# Editing a nanobody against sporulation initiation phosphotransferase F

The target is sporulation initiation phosphotransferase F from Pirellulales, possibly just one domain of it: MCDSLLIVDDDPDQLDILSRIFPRSDYHVVAVNHPRRALEAASSQQFQVALLDLSLPDMDGMELMQRLQRTQDSLQVIILSGYDYPSSNAKADGAFAVLTKPCSLALLKATVTRALERKVVVSMS

The starting binder is a 115-residue nanobody (VHH): EVQLVESGGGLVQAGESLRLSCAASGSIPDYFSMGWYRQPPGKQREGVAAIFRSGGTLYAESVKGRFAISKANAKNTVYLQMNSLRPEDTAVYYCKVSLEDGPYWGQGTQVTVSS

Co-folded model of the target and the binder:
């Protein structure tokens, strides 16, 4: 079974990079360039992990995270930031993690793997 | 149901500072974020700064290190301290509060920075 990922970033080069990192042969990936498109996708399917750019048009990634989690309360969110954002603040606002761009492929994959494991533990409690 | 009132705008010289305030009427329940957007002359509105419930902040790259957002929890007020102002900071500045039932916007306050 493939895990479902939502990727939201308004930079087309970044979306391309992220889509290659999480190929559709291994994941059910929905990649969108706008927070409204992300909310529309979440209204029609469930996601296990979301990668949300912090800086998005019209709506910041923290607001998007909180709106997504209101309807998908087990969704694990990884925030991608162009600068060092404090992990304690991100977690207090509901994120699983925050990563500073650019980040290594290995770190990004490991973080997604850990987020998927966190969802399983929460569901079994 | 929530009304936002901005204040503190005006005309200043390049290099000077301004402090914007945004006071929310009534009690604000669970909010997602509070922040500032700006619309420069002839351009689309762009994000400037946001502050989250945890106290974490987000800044546009063009203002980072010069602007500081803060909030006064007891007063439901958000502030934008704008230092080292440049002519390109000239814009109408809007306060935004993001609630579950949608965003609320202030009326805007003009900031003009002359050289």
């Amino acid at each position: 079974m493939c895990d479902s990922l939502l990727i939201v970033d308004d930079d087309p080069d970044q979306l391309d990079i992220l889509s290659r990192i999480f190929p559709r042969s291994d994941y059910h990936v929905v990649a969108v360039n706008h927070p409204r498109r992300a909310l529309e996708a979440a209204s029609s399917q469930q996601f296990q992990v979301a990668l949300l750019d912090l800086s998005l048009p019209d709506m910041d990634g923290m607001e998007l995270m909180q709106r997504l989690q209101r309807t998908q309360d087990s969704l694990q969110v990884i925030i991608l930031s162009g600068y060092d954002y404090p992990s304690s603040n991100a977690k207090a606002d509901g994120a699983f993690a925050v990563l500073t761009k650019p980040c290594s492929l290995a770190l990004l994959k490991a973080t997604v793997t850990r987020a998927l494991e966190r969802k399983v533990v929460v569901s079994m409690s | 149901e929530v009304q936002l009132v901005e204040s503190g705008g005006g005309l200043v010289q390049a290099g000077e500072s301004l402090r914007l305030s945004c006071a929310a009427s009534g009690s604000i329940p669970d909010y997602f974020s509070m922040g500032w957007y700006r619309q420069p002359p002839g351009k689309q509105r762009e994000g400037v700064a946001a502050i989250f419930r945890s106290g974490g902040t987000l800044y546009a790259e063009s203002v980072k290190g010069r602007f500081a957002i803060s909030k006064a929890n007891a007063k439901n007020t958000v502030y934008l301290q704008m230092n080292s102002l440049r002519p390109e900071d000239t814009a109408v500045y809007y306060c935004k509060v993001s609630l579950e039932d949608g965003p609320y916007w202030g009326q805007g306050t003009q900031v003009t920075v002359s050289s």

The site combines helical target residues (M62, E63, M65, Q66, R67, R70, N89, A92, D93) with loop residues (L54, S55, D58, M59, D60, Y83, Y85), mixing charged groups with nonpolar surface. Numbering runs sequentially along each chain, with no antibody scheme.

Nothing here is measured: all structures and binding effects are computed. Each round edits the best design so far, called the reference, and is compared with it.

## Round 1: F52->Y

Binder F52, in CDR2, packs against target D60, M62 and Y85. With tyrosine there, predicted binding is essentially unchanged, so the reference stays.

The new hydroxyl allows a hydrogen bond to target D60, but packing on Y85 goes, as does binder T57's backbone bond to target Y83. Gains and losses may simply cancel.

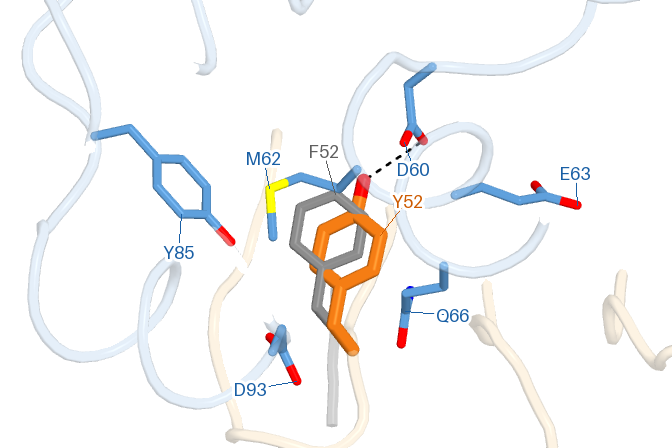
F52->Y near target D60, M62 and Y85, with the old side chain gray, the new one orange and target residues blue. Throughout, dashed lines are the polar contacts of just the one model drawn; the text follows the consensus of the predictions, so the two can differ.

## Round 2: R53->K, S54->A, G56->D

In CDR2, binder S54 hydrogen bonds to target N89 and D93, while R53 grazes D93 and G56 grazes Y85 and N89. The variant is much less likely to bind, by the model, and is dropped.

It has no reliable pose. Alanine lacks serine's hydroxyl, and aspartate adds negative charge near an acidic patch, but the three edits cannot be separated.

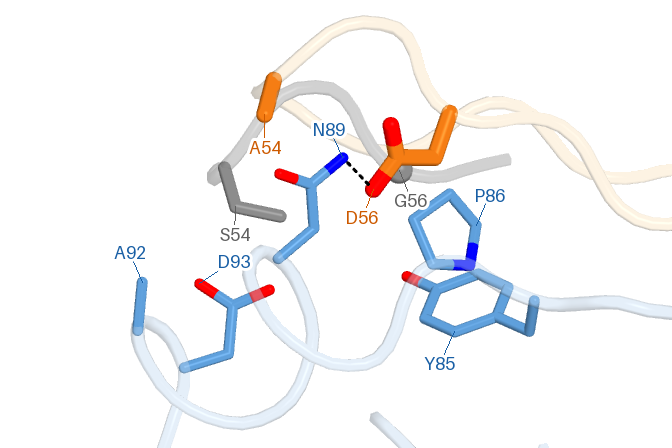
S54->A and G56->D beside target Y85, N89 and D93.

## Round 3: Y31->F, S33->A, L58->Y

In CDR1, binder Y31 has no steady contact and S33 only brushes target D60 and E63. Binder L58, in CDR2, rests on target L54, D60 and Y83. Predicted binding is sharply reduced, and the reference stands.

The model cannot place this binder confidently. Tyrosine may be too bulky at 58, though either lost CDR1 hydroxyl could also matter.

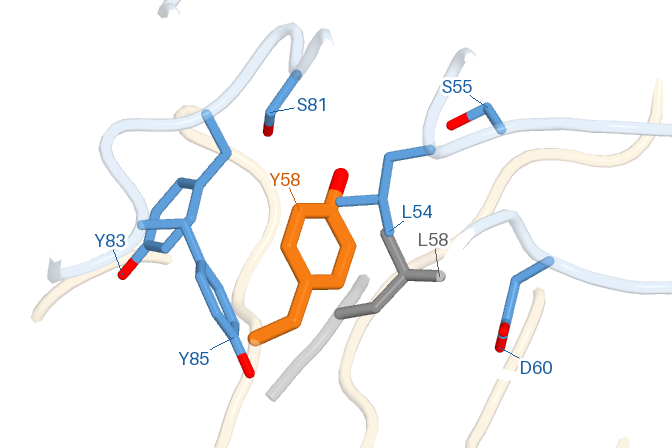
L58->Y with target L54, S55, D60 and Y83.

## Round 4: F32->G, A50->Q, K96->N

Binder F32, in CDR1, lies against target E63, Q66 and R67, and A50, in CDR2, scarcely reaches D60. Binder K96, in CDR3, forms a salt bridge with target E63 and bonds to the backbone of target D58. This combination is expected to be a far weaker binder and is discarded.

No dependable pose emerges. Removing both a packing ring and a complementary charge is a plausible cause, with the shares unknown.

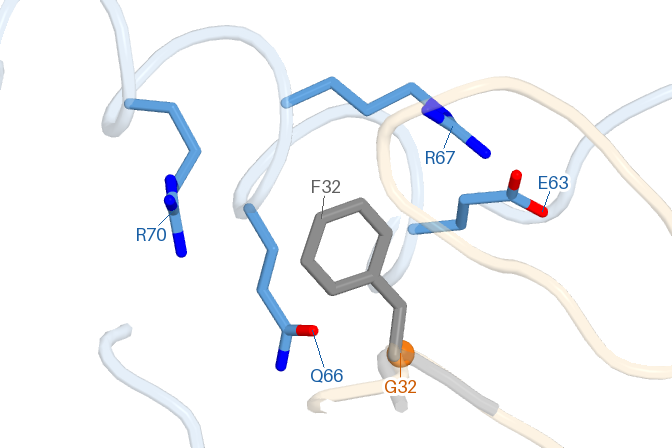
F32->G laid onto the earlier pose, near target E63, Q66, R67 and R70.

## Round 5: F52->M, S98->N, L99->Y

Binder F52 sits on target D60, M62 and Y85. In CDR3, S98 hydrogen bonds to target E63, and L99's backbone to target R67. By the model, the result is far less likely to bind, so nothing carries forward.

Its placement is uncertain. Flexible methionine may replace a flat ring poorly, but the larger CDR3 side chains are suspects too.

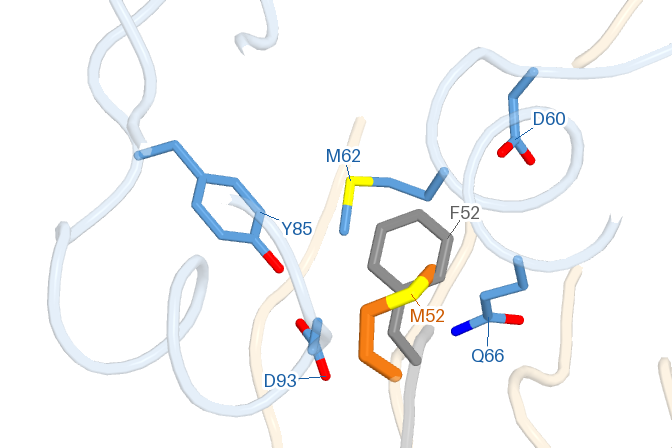
F52->M among target D60, M62 and Y85.

## Round 6: R53->G

Binder R53 makes only glancing contact with target D93. Glycine leaves predicted binding greatly reduced, and arginine stays.

The nanobody takes a different pose, with G53 just brushing target D58. The old contact is too slight to explain this. Arginine may support the loop's shape or offer a useful charge near the acidic surface.

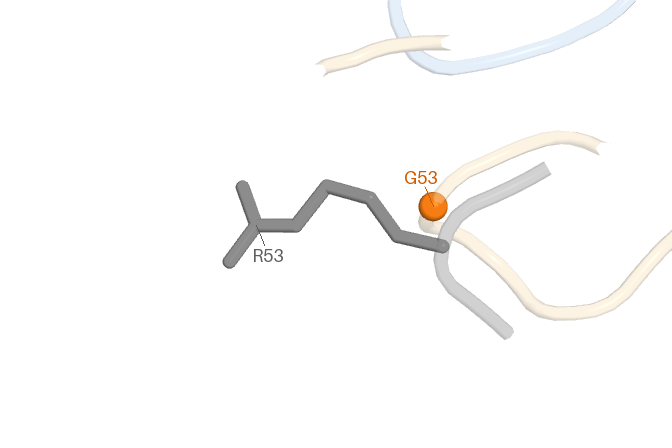
R53->G with the old binder laid onto the new pose and no target residue close enough to draw.

## Round 7: L58->H

Binder L58 packs on target L54, D60 and Y83 without hydrogen bonding. The histidine variant is expected to be a stronger binder and becomes the reference.

H58 still packs on target L54 and Y83, and adds hydrogen bonds to S55 and Y83, plus a backbone bond to Y83. Binder F32 also reaches target R70. A compact polar ring probably suits this spot because it can both cover nonpolar surface and pair with the polar groups beside it.

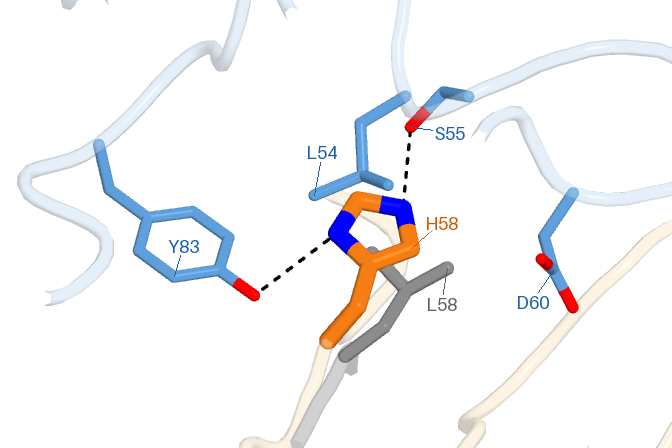
L58->H next to target L54, S55, D60 and Y83.

## Round 8: F52->Y, T57->L, S98->V

Binder F52 now contacts target L54, D60, M62 and Y85. Binder T57, in CDR2, bonds to target Y83 through its backbone, and S98 both packs on and bonds to target E63. Predicted binding is improved, and all three edits join the reference.

Y52 hydrogen bonds to target D60 and this time keeps Y85. L57 preserves the backbone bond, while V98 retains only the packing on E63. Binder F32 trades target R67 and R70 for M62 and D93, and binder S33 loses a bond to D60. Since tyrosine alone made no clear difference in round 1, its value may depend on the surrounding edits.

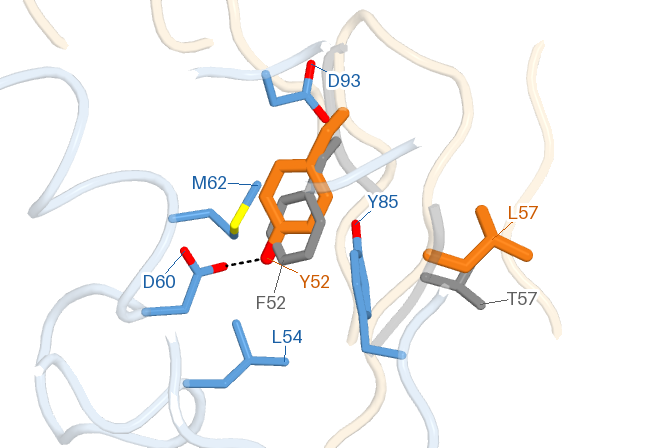
F52->Y and T57->L with target L54, D60, M62 and Y85.

## Round 9: R53->W

Binder R53 still only skims target D93. Tryptophan makes the design much less likely to bind, by the model, and is not kept.

No trustworthy pose is found. Both a tiny and a bulky replacement have now fared badly, which suggests a role for arginine that its direct contacts do not reveal.

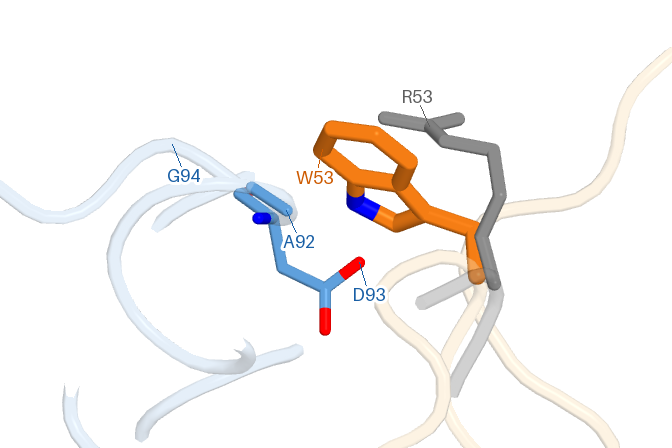
R53->W laid onto the earlier pose, near target A92, D93 and G94.

## Round 10: F32->L, Y52->K

Binder F32 packs on target M62, E63, Q66 and D93, while Y52 bonds to D60 and covers M62 and Y85. A far weaker binder is expected from this pair, so the reference holds.

The model settles on no pose. Lysine could in principle pair with target D60, but both aromatic rings around M62 are gone, and either loss may be responsible.

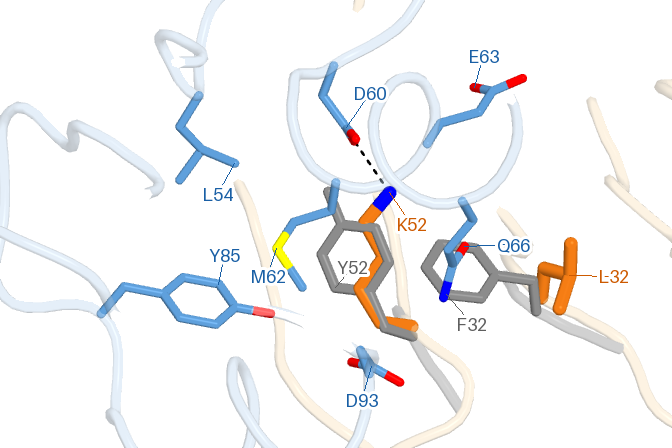
Y52->K and F32->L around target D60, M62, Q66 and Y85.

## Round 11: F32->Y, Y52->F, E100->D

Binder F32 and Y52 both touch target M62, with Y52 also bonded to D60. Binder E100, in CDR3, bonds through its backbone to target R70. Predicted binding is heavily reduced, and the edits are set aside.

Conservative as they look, they leave no credible pose. Position 52 loses its hydroxyl, 32 gains one and 100 is shortened, and this round cannot say which matters.

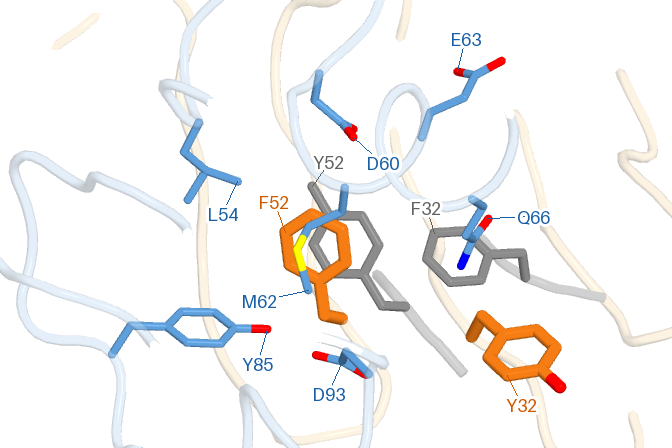
Y52->F and F32->Y near target D60, M62, E63 and Q66.

## Round 12: L57->F, H58->M

Binder L57's backbone bonds to target Y83, and H58 packs on target L54 while bonding to S55 and Y83. The model rates this variant much less likely to bind, leaving the reference in place.

F57 keeps the backbone bond. M58 packs on target L54, D60 and Y83 and makes its own backbone bond to Y83, but histidine's side-chain bonds vanish. New framework contacts, including a salt bridge from binder R45 to target D58, do not compensate. This fits a preference for a compact polar ring at 58, although F57 may contribute.

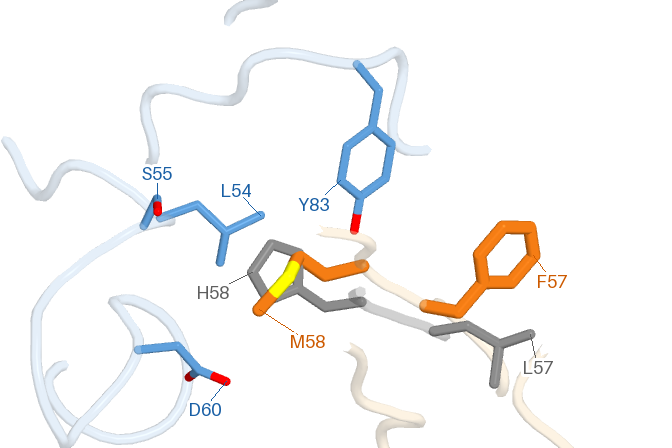
H58->M and L57->F beside target L54, S55, D60 and Y83.

## Round 13: Y52->F

Binder Y52 hydrogen bonds to target D60 and packs on D60, M62 and Y85. Without its hydroxyl, the design is expected to be a much weaker binder, so tyrosine remains.

F52 still touches target D60 and M62 but loses the bond and the Y85 contact. The hydroxyl probably helps seat the ring in this design, even though the two residues were about equivalent in the starting one.

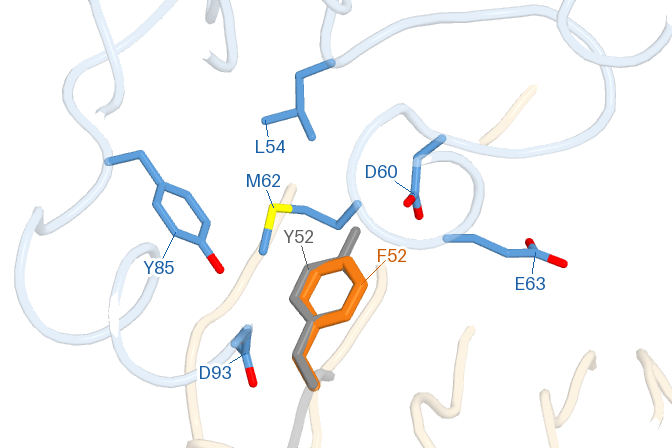
Y52->F with target D60, M62 and Y85.

## Round 14: P29->S, Y31->I

Neither binder P29 nor Y31, both in CDR1, touches the target consistently. Predicted binding is improved, and the pair is carried into the reference.

S29 and I31 make no steady contact either, and binder F32 loses its packing on target E63. Contacts do not explain the gain. A change in the loop's shape or flexibility is possible, with neither edit tested alone.

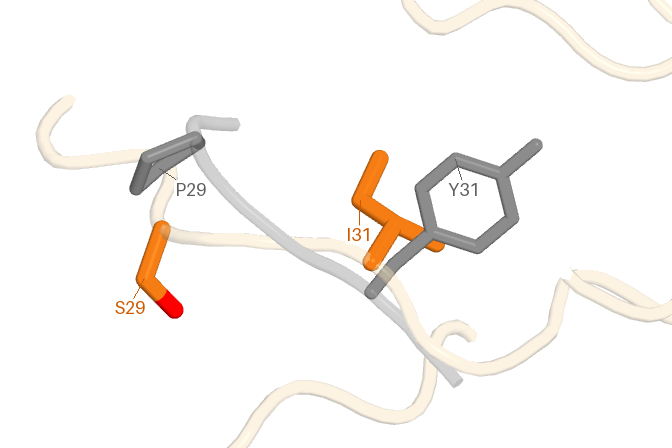
P29->S and Y31->I with the old binder laid onto the new pose and no target residue close enough to draw.

## Round 15: Y52->F

The same edit is now made with the altered CDR1, where binder Y52 still bonds to target D60 and packs on M62 and Y85. By the model, the variant is far less likely to bind, and it is rejected.

This time no convincing pose remains, further evidence that these later designs rely on the hydroxyl.

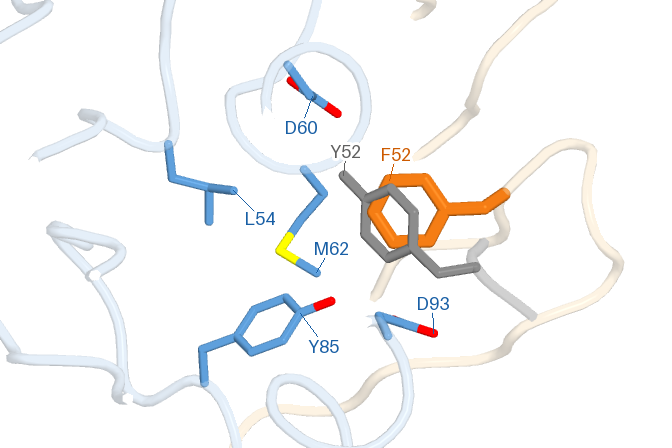
Y52->F beside target L54, D60, M62 and Y85.

## Round 16: G56->Y

Binder G56 lightly touches target Y85 and N89. With tyrosine, predicted binding is strongly reduced, and glycine is retained.

Y56 packs on target Y85, P86 and N89 and bonds to D84's backbone, while binder E61 gains a bond to target Y83. However, binder Y52 loses Y85, S54 loses its bond to N89's backbone, and L57 loses its bond to Y83. The added bulk seems to displace CDR2 from more valuable contacts.

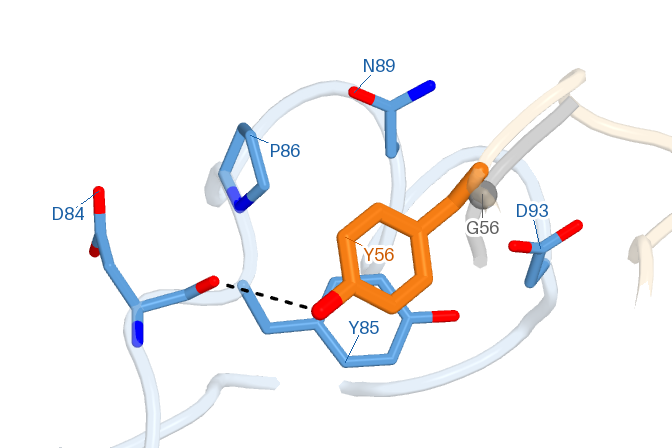
G56->Y against target D84, Y85, P86 and N89.

## Round 17: S54->V, L57->M

Binder S54 makes side-chain and backbone hydrogen bonds with target N89 and D93, and L57's backbone bonds to target Y83. The variant is expected to be a far weaker binder and goes no further.

The model finds no secure pose. Valine, like alanine in round 2, cannot replace serine's hydroxyl, making it the likelier cause, though position 54 is never changed alone.

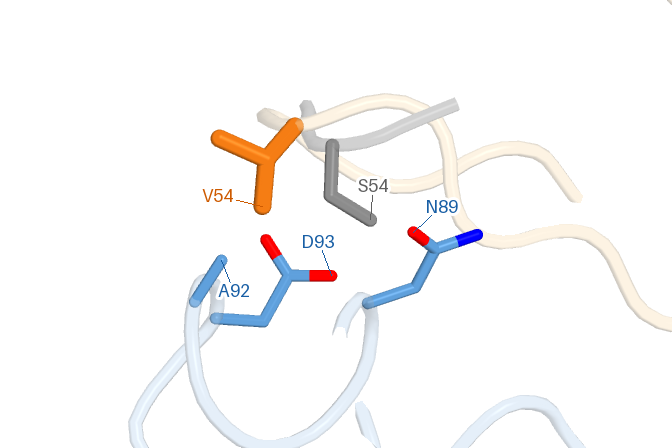
S54->V facing target N89, A92 and D93.

## Round 18: G56->I, L57->H, L99->F

Binder G56 grazes target Y85 and N89, L57 bonds to target Y83 through its backbone, and L99 hardly reaches target Q66. Predicted binding is again greatly reduced, so the reference is unchanged.

There is no reliable pose to inspect. Isoleucine may disturb the loop at 56, as aspartate and tyrosine may have, but the other edits could share the blame.

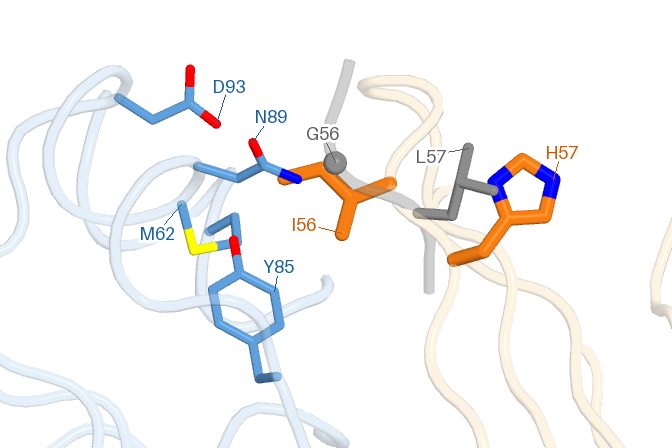
G56->I and L57->H near target M62, Y85, N89 and D93.

## What this target wants from a binder

The best design comes from round 14 and carries P29->S, Y31->I, F52->Y, T57->L, L58->H and S98->V. Its interface is modelled with confidence, and it is expected to be a much stronger binder than the start.

Its sequence is: EVQLVESGGGLVQAGESLRLSCAASGSISDIFSMGWYRQPPGKQREGVAAIYRSGGLHYAESVKGRFAISKANAKNTVYLQMNSLRPEDTAVYYCKVVLEDGPYWGQGTQVTVSS

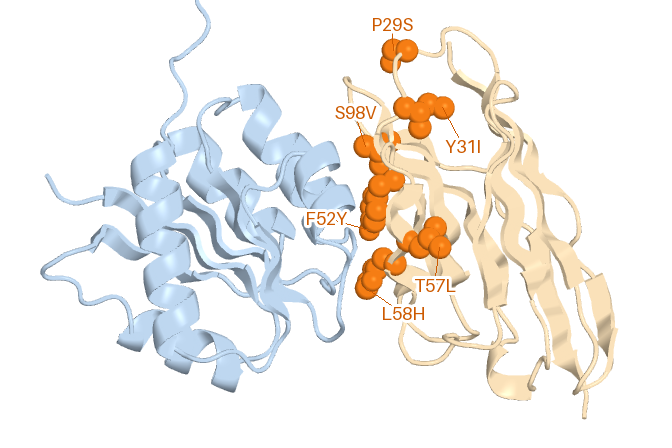
The final complex, with the target pale blue, the binder pale orange and side chains that differ from the start as orange spheres.

The predictions favor a CDR2 that combines packing with hydrogen bonds. Single edits support histidine at binder 58, against target L54, S55 and Y83, and, in the later designs, tyrosine at 52, bonding to target D60 and covering M62 and Y85. They also favor keeping arginine at 53 and glycine at 56. Less directly, they favor a small polar serine at 54, facing target N89 and D93. Binder 57 reaches target Y83 through its backbone, so its side-chain needs are less clear.

Elsewhere, the favored design places binder F32's ring on target M62, Q66 and D93, and K96's positive charge by target E63 and the backbone of D58. Binder V98 packs on target E63, framework Y37 packs on target D58, and E100's backbone bonds to target R70. None of these is tested alone.

The model argues against removing the hydroxyl from binder Y52, adding bulk at 56 or replacing R53, and probably against nonpolar side chains at 54 and 58. Extra contacts do not improve predicted binding here when they come at the expense of CDR2's existing hydrogen bonds.